# Mutating a minibinder against a bacterial MIP18 family-like protein

The starting design is a 70-residue helical minibinder that rests its first two helices and nearby loops against the target, a bacterial MIP18 family-like domain-containing protein.

Target sequence: MVRFTEIRDALMPIEDPEIHLKVLDLGLLYGVEICPGKNGDKVKVLMTLTSPACPYGPMLLAQIHGALAKVAGIRDVEVNLTFDPTWDPRTMATEETLDALGIF

Starting design: QHMLPLGERLKIMAAALRRLGVSESKQARLQRFYPRNILAEEEAYEAAFAEVGVSYKDYQDAYREVKAEQ

Predicted starting complex, target first:
């Protein structure tokens, strides 16, 4: 079964295309589920965007999908977008990322 | 439909922690920890739960029980 560290390593370099900060550090990843199978695992991702109006949303979702599709042992990837709850960087982003965003 | 919304998962977390006798303020600390650490390794979760006096394994068992009662 694929490990969370392998998923994390694959997603770690991906940045939000508008603000150029790491998706994982921003807290845009709301959940990951690994469904084991005979011929590899299915990975389900639930994620959000910094804004529902973000014009680059489809591109970011495709980047997440493509990065996971390259991981050995992953057979299938499902990426689902949600805005529930609304993204709140004060509770969801790392402290270093809040500093970079200038949020006090 | 296998993955519950984040808000529902956080509610199940709180219910599991209440079952284990964890105070509301410590429940809130773990509810802030979880969204920031979705892909963290088990050792990080063990450490975070130990800081509020909770065995992560006992929490996982309680979480599964609460979820199954849904």
């Amino acid at each position: 079964m694929v490990r969370f560290t392998e998923i994390r390593d694959a997603l770690m370099p991906i940045e939000d295309p508008e603000i150029h900060l790491k998706v994982l550090d921003l807290g845009l990843l709301y959940g990951v589920e690994i469904c084991p199978g005979k011929n590899g695992d299915k990975v389900k991702v639930l994620m959000t965007l910094t804004s529902p109006a973000c014009p680059y949303g489809p591109m970011l979702l495709a980047q997440i999908h493509g990065a996971l599709a390259k991981v050995a042992g992953i057979r299938d990837v499902e990426v689902n977008l949600t805005f529930d709850p609304t993204w709140d960087p004060r509770t969801m982003a790392t402290e270093e990322t809040l500093d970079a965003l200038g949020i006090f | 439909q296998h993955m519950l919304p984040l808000g529902e998962r956080l509610k199940i977390m709180a219910a599991a922690l209440r079952r284990l006798g964890v105070s509301e303020s410590k429940q809130a600390r773990l509810q802030r920890f979880y969204p920031r650490n979705i892909l963290a390794e088990e050792e990080a979760y063990e450490a975070a739960f130990a800081e509020v006096g909770v065995s992560y394994k006992d929490y996982q068992d309680a979480y599964r029980e609460v979820k199954a009662e849904q």

The binder's M3 lies on the target's strands, its L6 meets target Y30 and P85, and its R9 hydrogen-bonds to the Y30 backbone. From helix 2, binder R36 reaches the backbone of target R90 and A93. In the binder's next loop, I38 covers target L29 through G31, L39 sits among largely hydrophobic side chains, and E41 meets target T5.

Every structure and binding effect described here is computed, not measured. Each mutant is made from, and compared with, the current lead, meaning the best design so far.

## P35L

Problem: Should the P35L mutant be considered a downgrade from the starting design?

Solution: No, it is a large predicted upgrade. The helix 2 proline only grazes target L29, whereas leucine rests against target T91 and M92, and binder R36 gains a salt bridge to target E95. Leucine probably buries more nonpolar surface and may also suit the helix better. This mutant becomes the current lead.

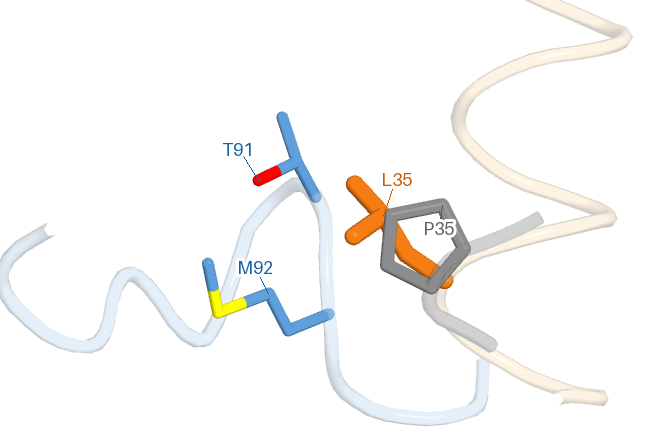
P35L beside target T91 and M92, with the old side chain gray, the new one orange and target residues blue. These views use one predicted model apiece and draw its polar contacts as dashes; the text follows the consensus of the predictions, so the two can differ.

## L39F

Problem: Does L39F leave the binder binding better or worse than the current lead?

Solution: Far worse, by prediction. The loop leucine nestles among target F4, I7, R8, L24, L29 and V32, but with phenylalanine the binder cannot be placed reliably. Both are hydrophobic, so this pocket appears to select for size and shape. L39 stays.

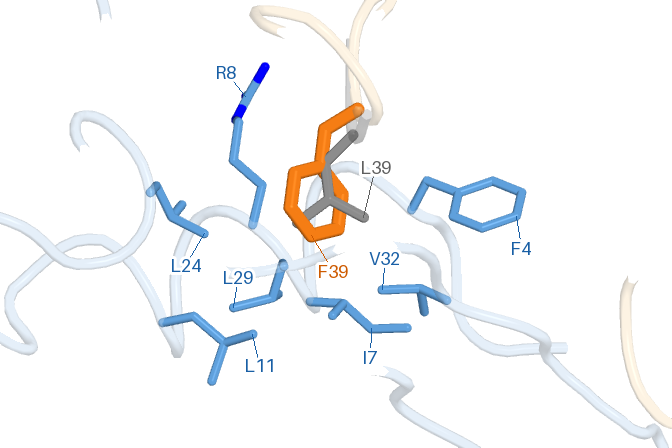
L39F among target F4, I7, L24, L29 and V32.

## R36Q and A44E

Problem: Plainly, do R36Q and A44E help or harm binding?

Solution: They are predicted to help. Q36 keeps contact with target M92 and the hydrogen bond to the A93 backbone, giving up arginine's links to R90 and E95. On helix 3, where alanine has no lasting contact, E44 forms a salt bridge with target R8. Binder E41 also engages target F4. The new charge pair is a plausible contributor, though neither mutation is tested alone. Both are carried forward.

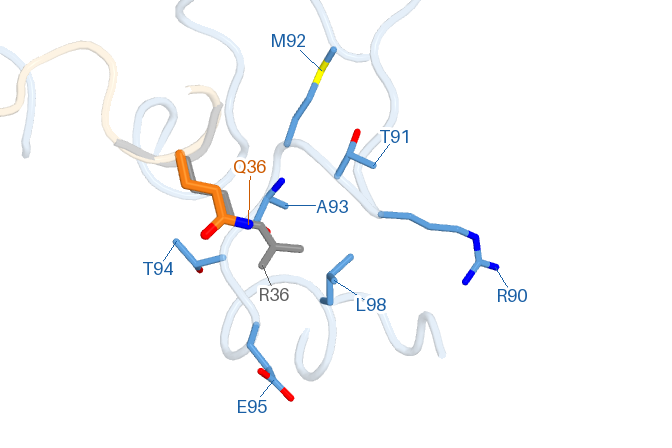
R36Q near target R90, M92, A93 and E95.

## Q1H

Problem: Is it true that Q1H would leave binding unaffected?

Solution: Yes, predicted binding is essentially unchanged. The terminal glutamine brushes target E33 and K44, and histidine brushes only E33, so there seems little to gain or lose. The current lead keeps Q1.

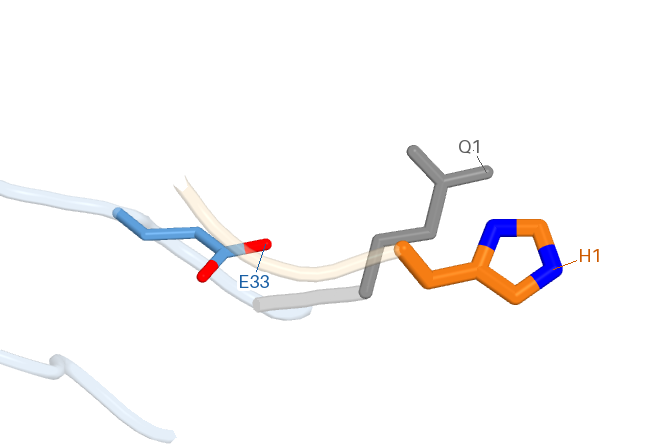
Q1H beside target E33.

## R9V and L35I

Problem: What impact do R9V and L35I have on binding strength?

Solution: Computed binding strength decreases. Valine's side chain cannot replace arginine's hydrogen bond to the target Y30 backbone, and I35 holds target M92 but loses T91. Binder Q36 picks up target T94, while I38 and E41 lose their packing against target L29 and F4, respectively. Either mutation could be responsible, and neither is kept.

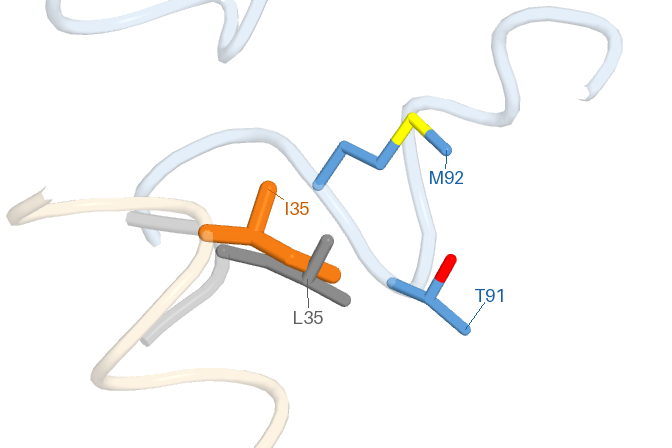
L35I beside target T91 and M92.

## L39F and E41D

Problem: Should we count the mutant with L39F and E41D as a downgrade?

Solution: Yes, a steep predicted downgrade. In the current lead, L39 fills its pocket while E41 forms a salt bridge with target R3 and hydrogen-bonds to the backbone of F4 and T5. The mutant has no trustworthy bound arrangement. L39F does this alone, so we learn little about the shorter aspartate. Both are discarded.

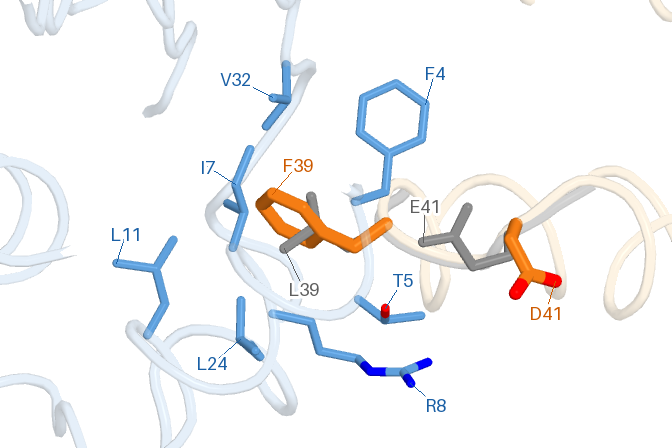
L39F and E41D near target F4, T5, I7 and R8.

## Q36K

Problem: Is binding better or worse with Q36K?

Solution: Much worse, the prediction says. Lysine still touches target A93 but loses the hydrogen bond to its backbone and the contact with M92. Arginine and glutamine both make that bond, which suggests that placing a hydrogen-bond donor well matters more here than carrying a positive charge. Q36 remains.

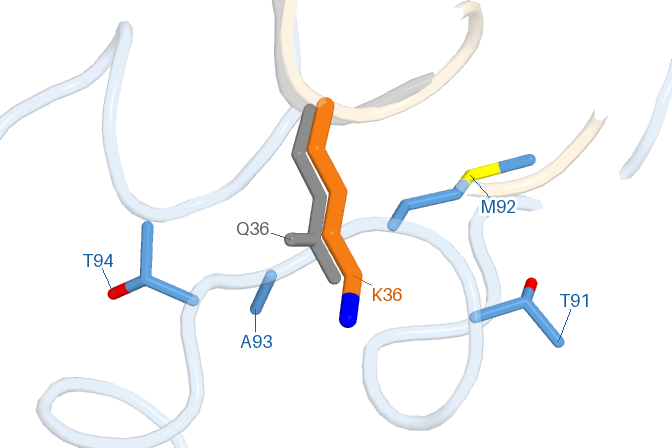
Q36K alongside target T91 through T94.

## L39N

Problem: Does L39N help or harm binding?

Solution: It severely harms predicted binding. Leucine's hydrophobic contacts give way to a complex too uncertain to interpret. Asparagine is close to leucine in size, but burying its polar amide is probably costly. Taken with L39F, this points to a pocket needing both fit and nonpolar character. Leucine is retained.

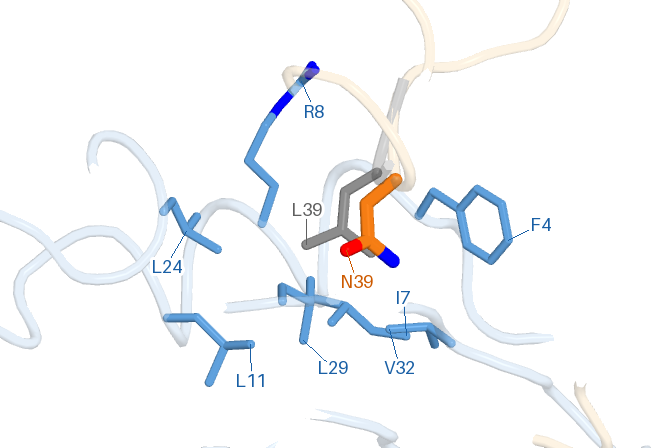
L39N, laid onto the earlier design's pose, among target F4, I7, L24, L29 and V32.

## I38L

Problem: Would I38L leave binding unaffected?

Solution: No, binding is expected to drop. Isoleucine spans target L29, Y30 and G31, whereas leucine holds only Y30, and binder E41 loses its hydrogen bond and packing with target F4. The two side chains are isomers, so the position of the branch likely matters, perhaps for seating the whole loop. I38 stays.

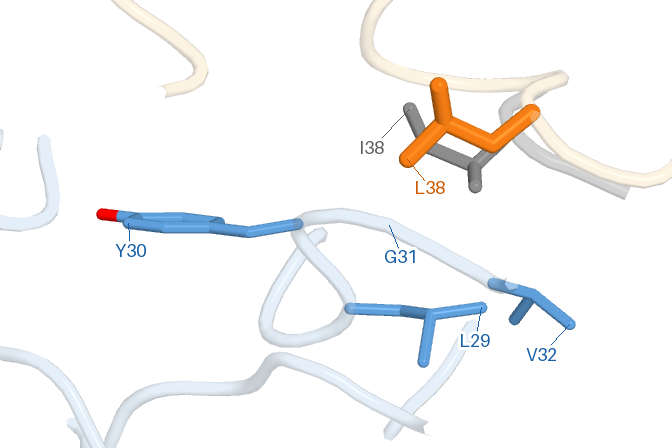
I38L against target L29 through V32.

## Q1H, M3I and F33W

Problem: How do Q1H, M3I and F33W affect binding strength?

Solution: Modelled binding strength increases. In the current lead, M3 contacts target G31 and V32, and I3 extends this to E33, K44 and L46. Position 1 goes from a glancing touch to a backbone hydrogen bond with target K44. Position 33, in helix 2, has no persistent target contact either way. Since Q1H alone is neutral, M3I is a tempting explanation, but it is not isolated. All three enter the current lead.

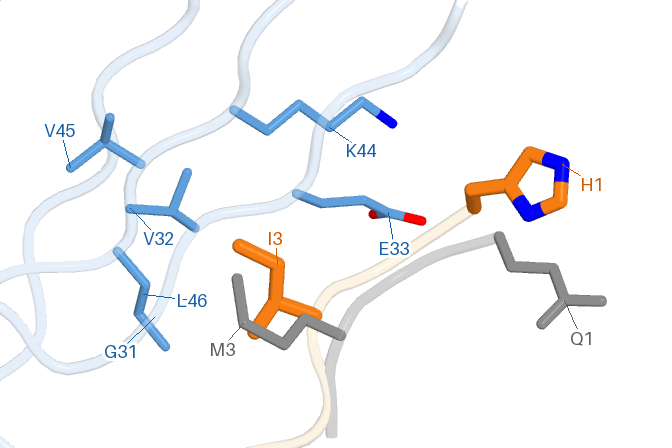
M3I and Q1H near target G31, V32, E33, K44 and L46.

## L6R and Y34F

Problem: Is the mutant carrying L6R and Y34F a downgrade from the current lead?

Solution: Yes, a major one in the prediction. Binder L6 lies against target Y30 and P85, Y34 makes no steady contact, and the mutant finds no dependable placement. A charge on that nonpolar patch may be the trouble, although losing the Y34 hydroxyl could also matter. Neither mutation is adopted.

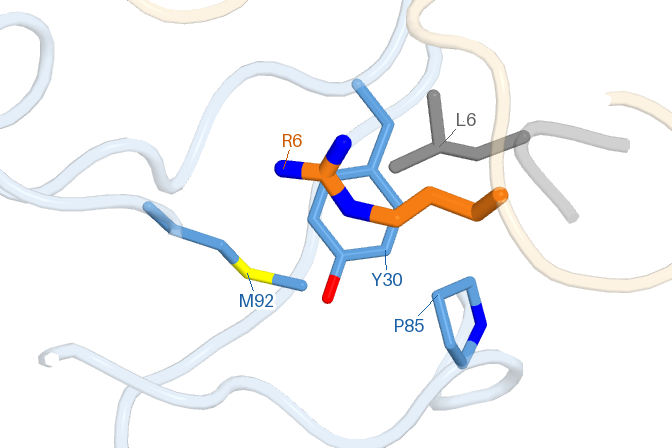
L6R near target Y30, P85 and M92.

## L39W, A40T and E41Q

Problem: Do L39W, A40T and E41Q leave binding better or worse?

Solution: Predicted binding is far worse, and no clear bound structure emerges. Tryptophan probably overfills the leucine's pocket, and glutamine lacks the charge that pairs E41 with target R3. A40 only skims target F4 and R8 beforehand. The effects cannot be separated, and the current lead stands.

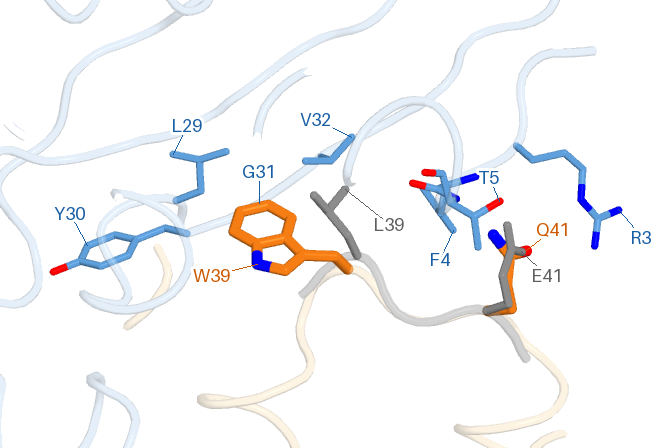
L39W and E41Q with target R3, F4, T5 and L29.

## H1Q, R9Y and L35K

Problem: Put plainly, do H1Q, R9Y and L35K help or harm?

Solution: They greatly harm computed binding. Q1 loses the backbone hydrogen bond to target K44, and Y9 loses arginine's bond to target Y30. K35 keeps target T91 and M92 and even adds a hydrogen bond to T91, so a new bond does not guarantee a net gain. None is carried forward.

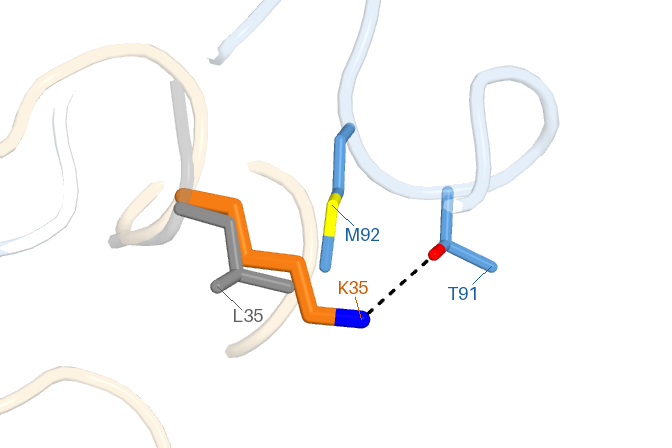
L35K beside target T91 and M92.

## L4V and Y45R

Problem: Is it true that L4V and Y45R would make no difference to binding?

Solution: No, binding is predicted to rise. L4 just reaches target L46, while V4 has no stable target contact, and neither does tyrosine or arginine at position 45 in helix 3. Binder I3 gains target V45, but the contacts do not clearly explain the improvement. Both mutations join the current lead.

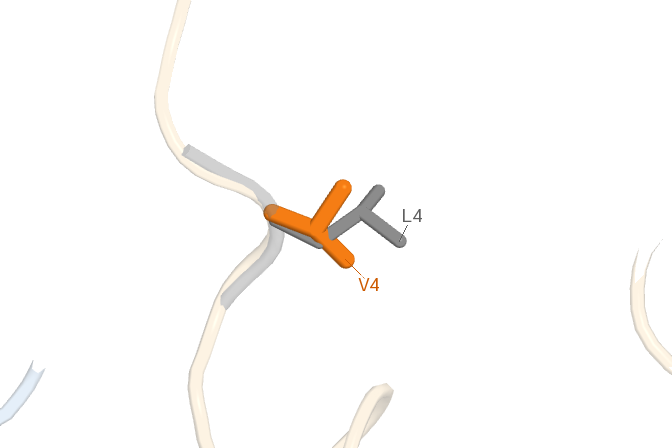
L4V, with no target residue close enough to be drawn.

## L6A, I38R and A40V

Problem: What happens to binding strength with L6A, I38R and A40V?

Solution: Predicted strength falls sharply, and the binder's position becomes uncertain. Alanine may be too short to replace L6 against target Y30 and P85, while arginine puts a long, charged chain where I38 fits target L29 through G31. Valine enlarges a residue at the interface's fringe. Any of these may contribute, and all are dropped.

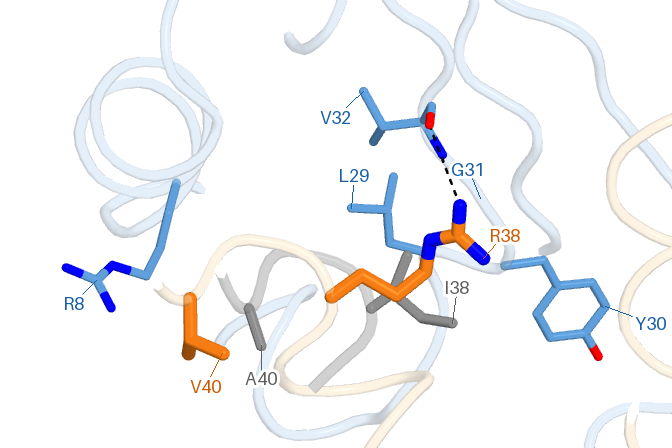
I38R and A40V near target R8 and L29 through V32.

## G7I, Q36V and A40F

Problem: Should G7I, Q36V and A40F together be considered a downgrade?

Solution: Yes, a large computed downgrade, with no convincing placement on the target. Binder G7 sits just within reach of target P85, as A40 does of target F4 and R8, so bulky replacements may crowd the interface. Valine also lacks glutamine's amide for bonding to target A93. The current lead is unchanged.

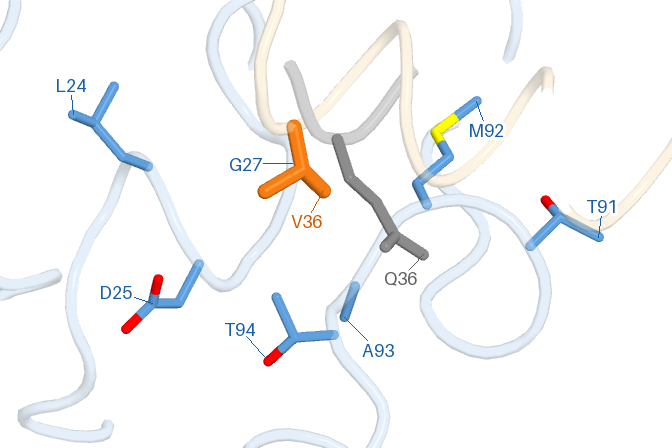
Q36V near target L24 and T91 through T94.

## R32H and Q36V

Problem: With R32H and Q36V, is binding better or worse than in the current lead?

Solution: Worse, as modelled. On helix 2, H32 trades arginine's hydrogen bond to the target R90 backbone for one to A93, and touches T91. V36 rests on target A93 and T94 without glutamine's hydrogen bond, and binder L35 loses target T91. The rearranged contacts apparently fail to repay those lost, and neither mutation is kept.

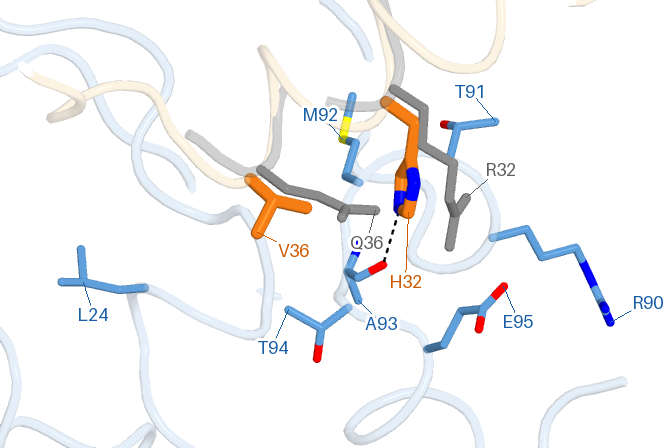
Q36V and R32H alongside target R90 through E95.

## The resulting design and what the target favors

The best design overall is the one reached with L4V and Y45R: HHIVPLGERLKIMAAALRRLGVSESKQARLQRWYLQNILAEEEEREAAFAEVGVSYKDYQDAYREVKAEQ

It carries Q1H, M3I, L4V, F33W, P35L, R36Q, A44E and Y45R. Its interface is modelled with confidence, and its predicted binding is far better than the starting design's.

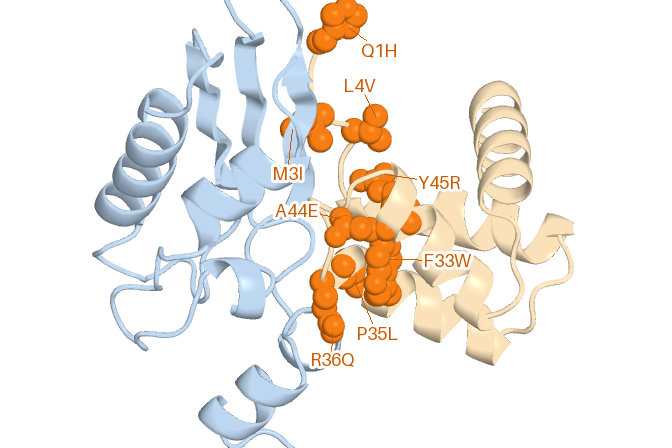
The whole final complex, with the target pale blue, the binder pale orange and side chains that differ from the start as orange spheres.

The predictions favor closely fitted aliphatic side chains on the binder: leucine at 39 in the pocket around target F4, I7 and L24, isoleucine at 38 over target L29 through G31, and leucine at 35 against target T91 and M92. Single mutations support each of these. Binder L6 on target Y30 and P85, and I3 on the strands, extend the packing, though their evidence comes from combined mutations.

Around this core, the predictions favor polar side chains that reach the target's backbone: binder Q36 to A93 most clearly, along with R9 to Y30, R32 to R90, and E41 to F4 and T5. Acidic residues complement the target's arginines, with binder E41 and E43 pairing with R3, and E44 with R8.

They disfavor aromatic or polar replacements at binder position 39, altered branching at 38 and lysine at 36. Combinations that remove L6 or R9, or enlarge A40, also fare poorly in predicted binding.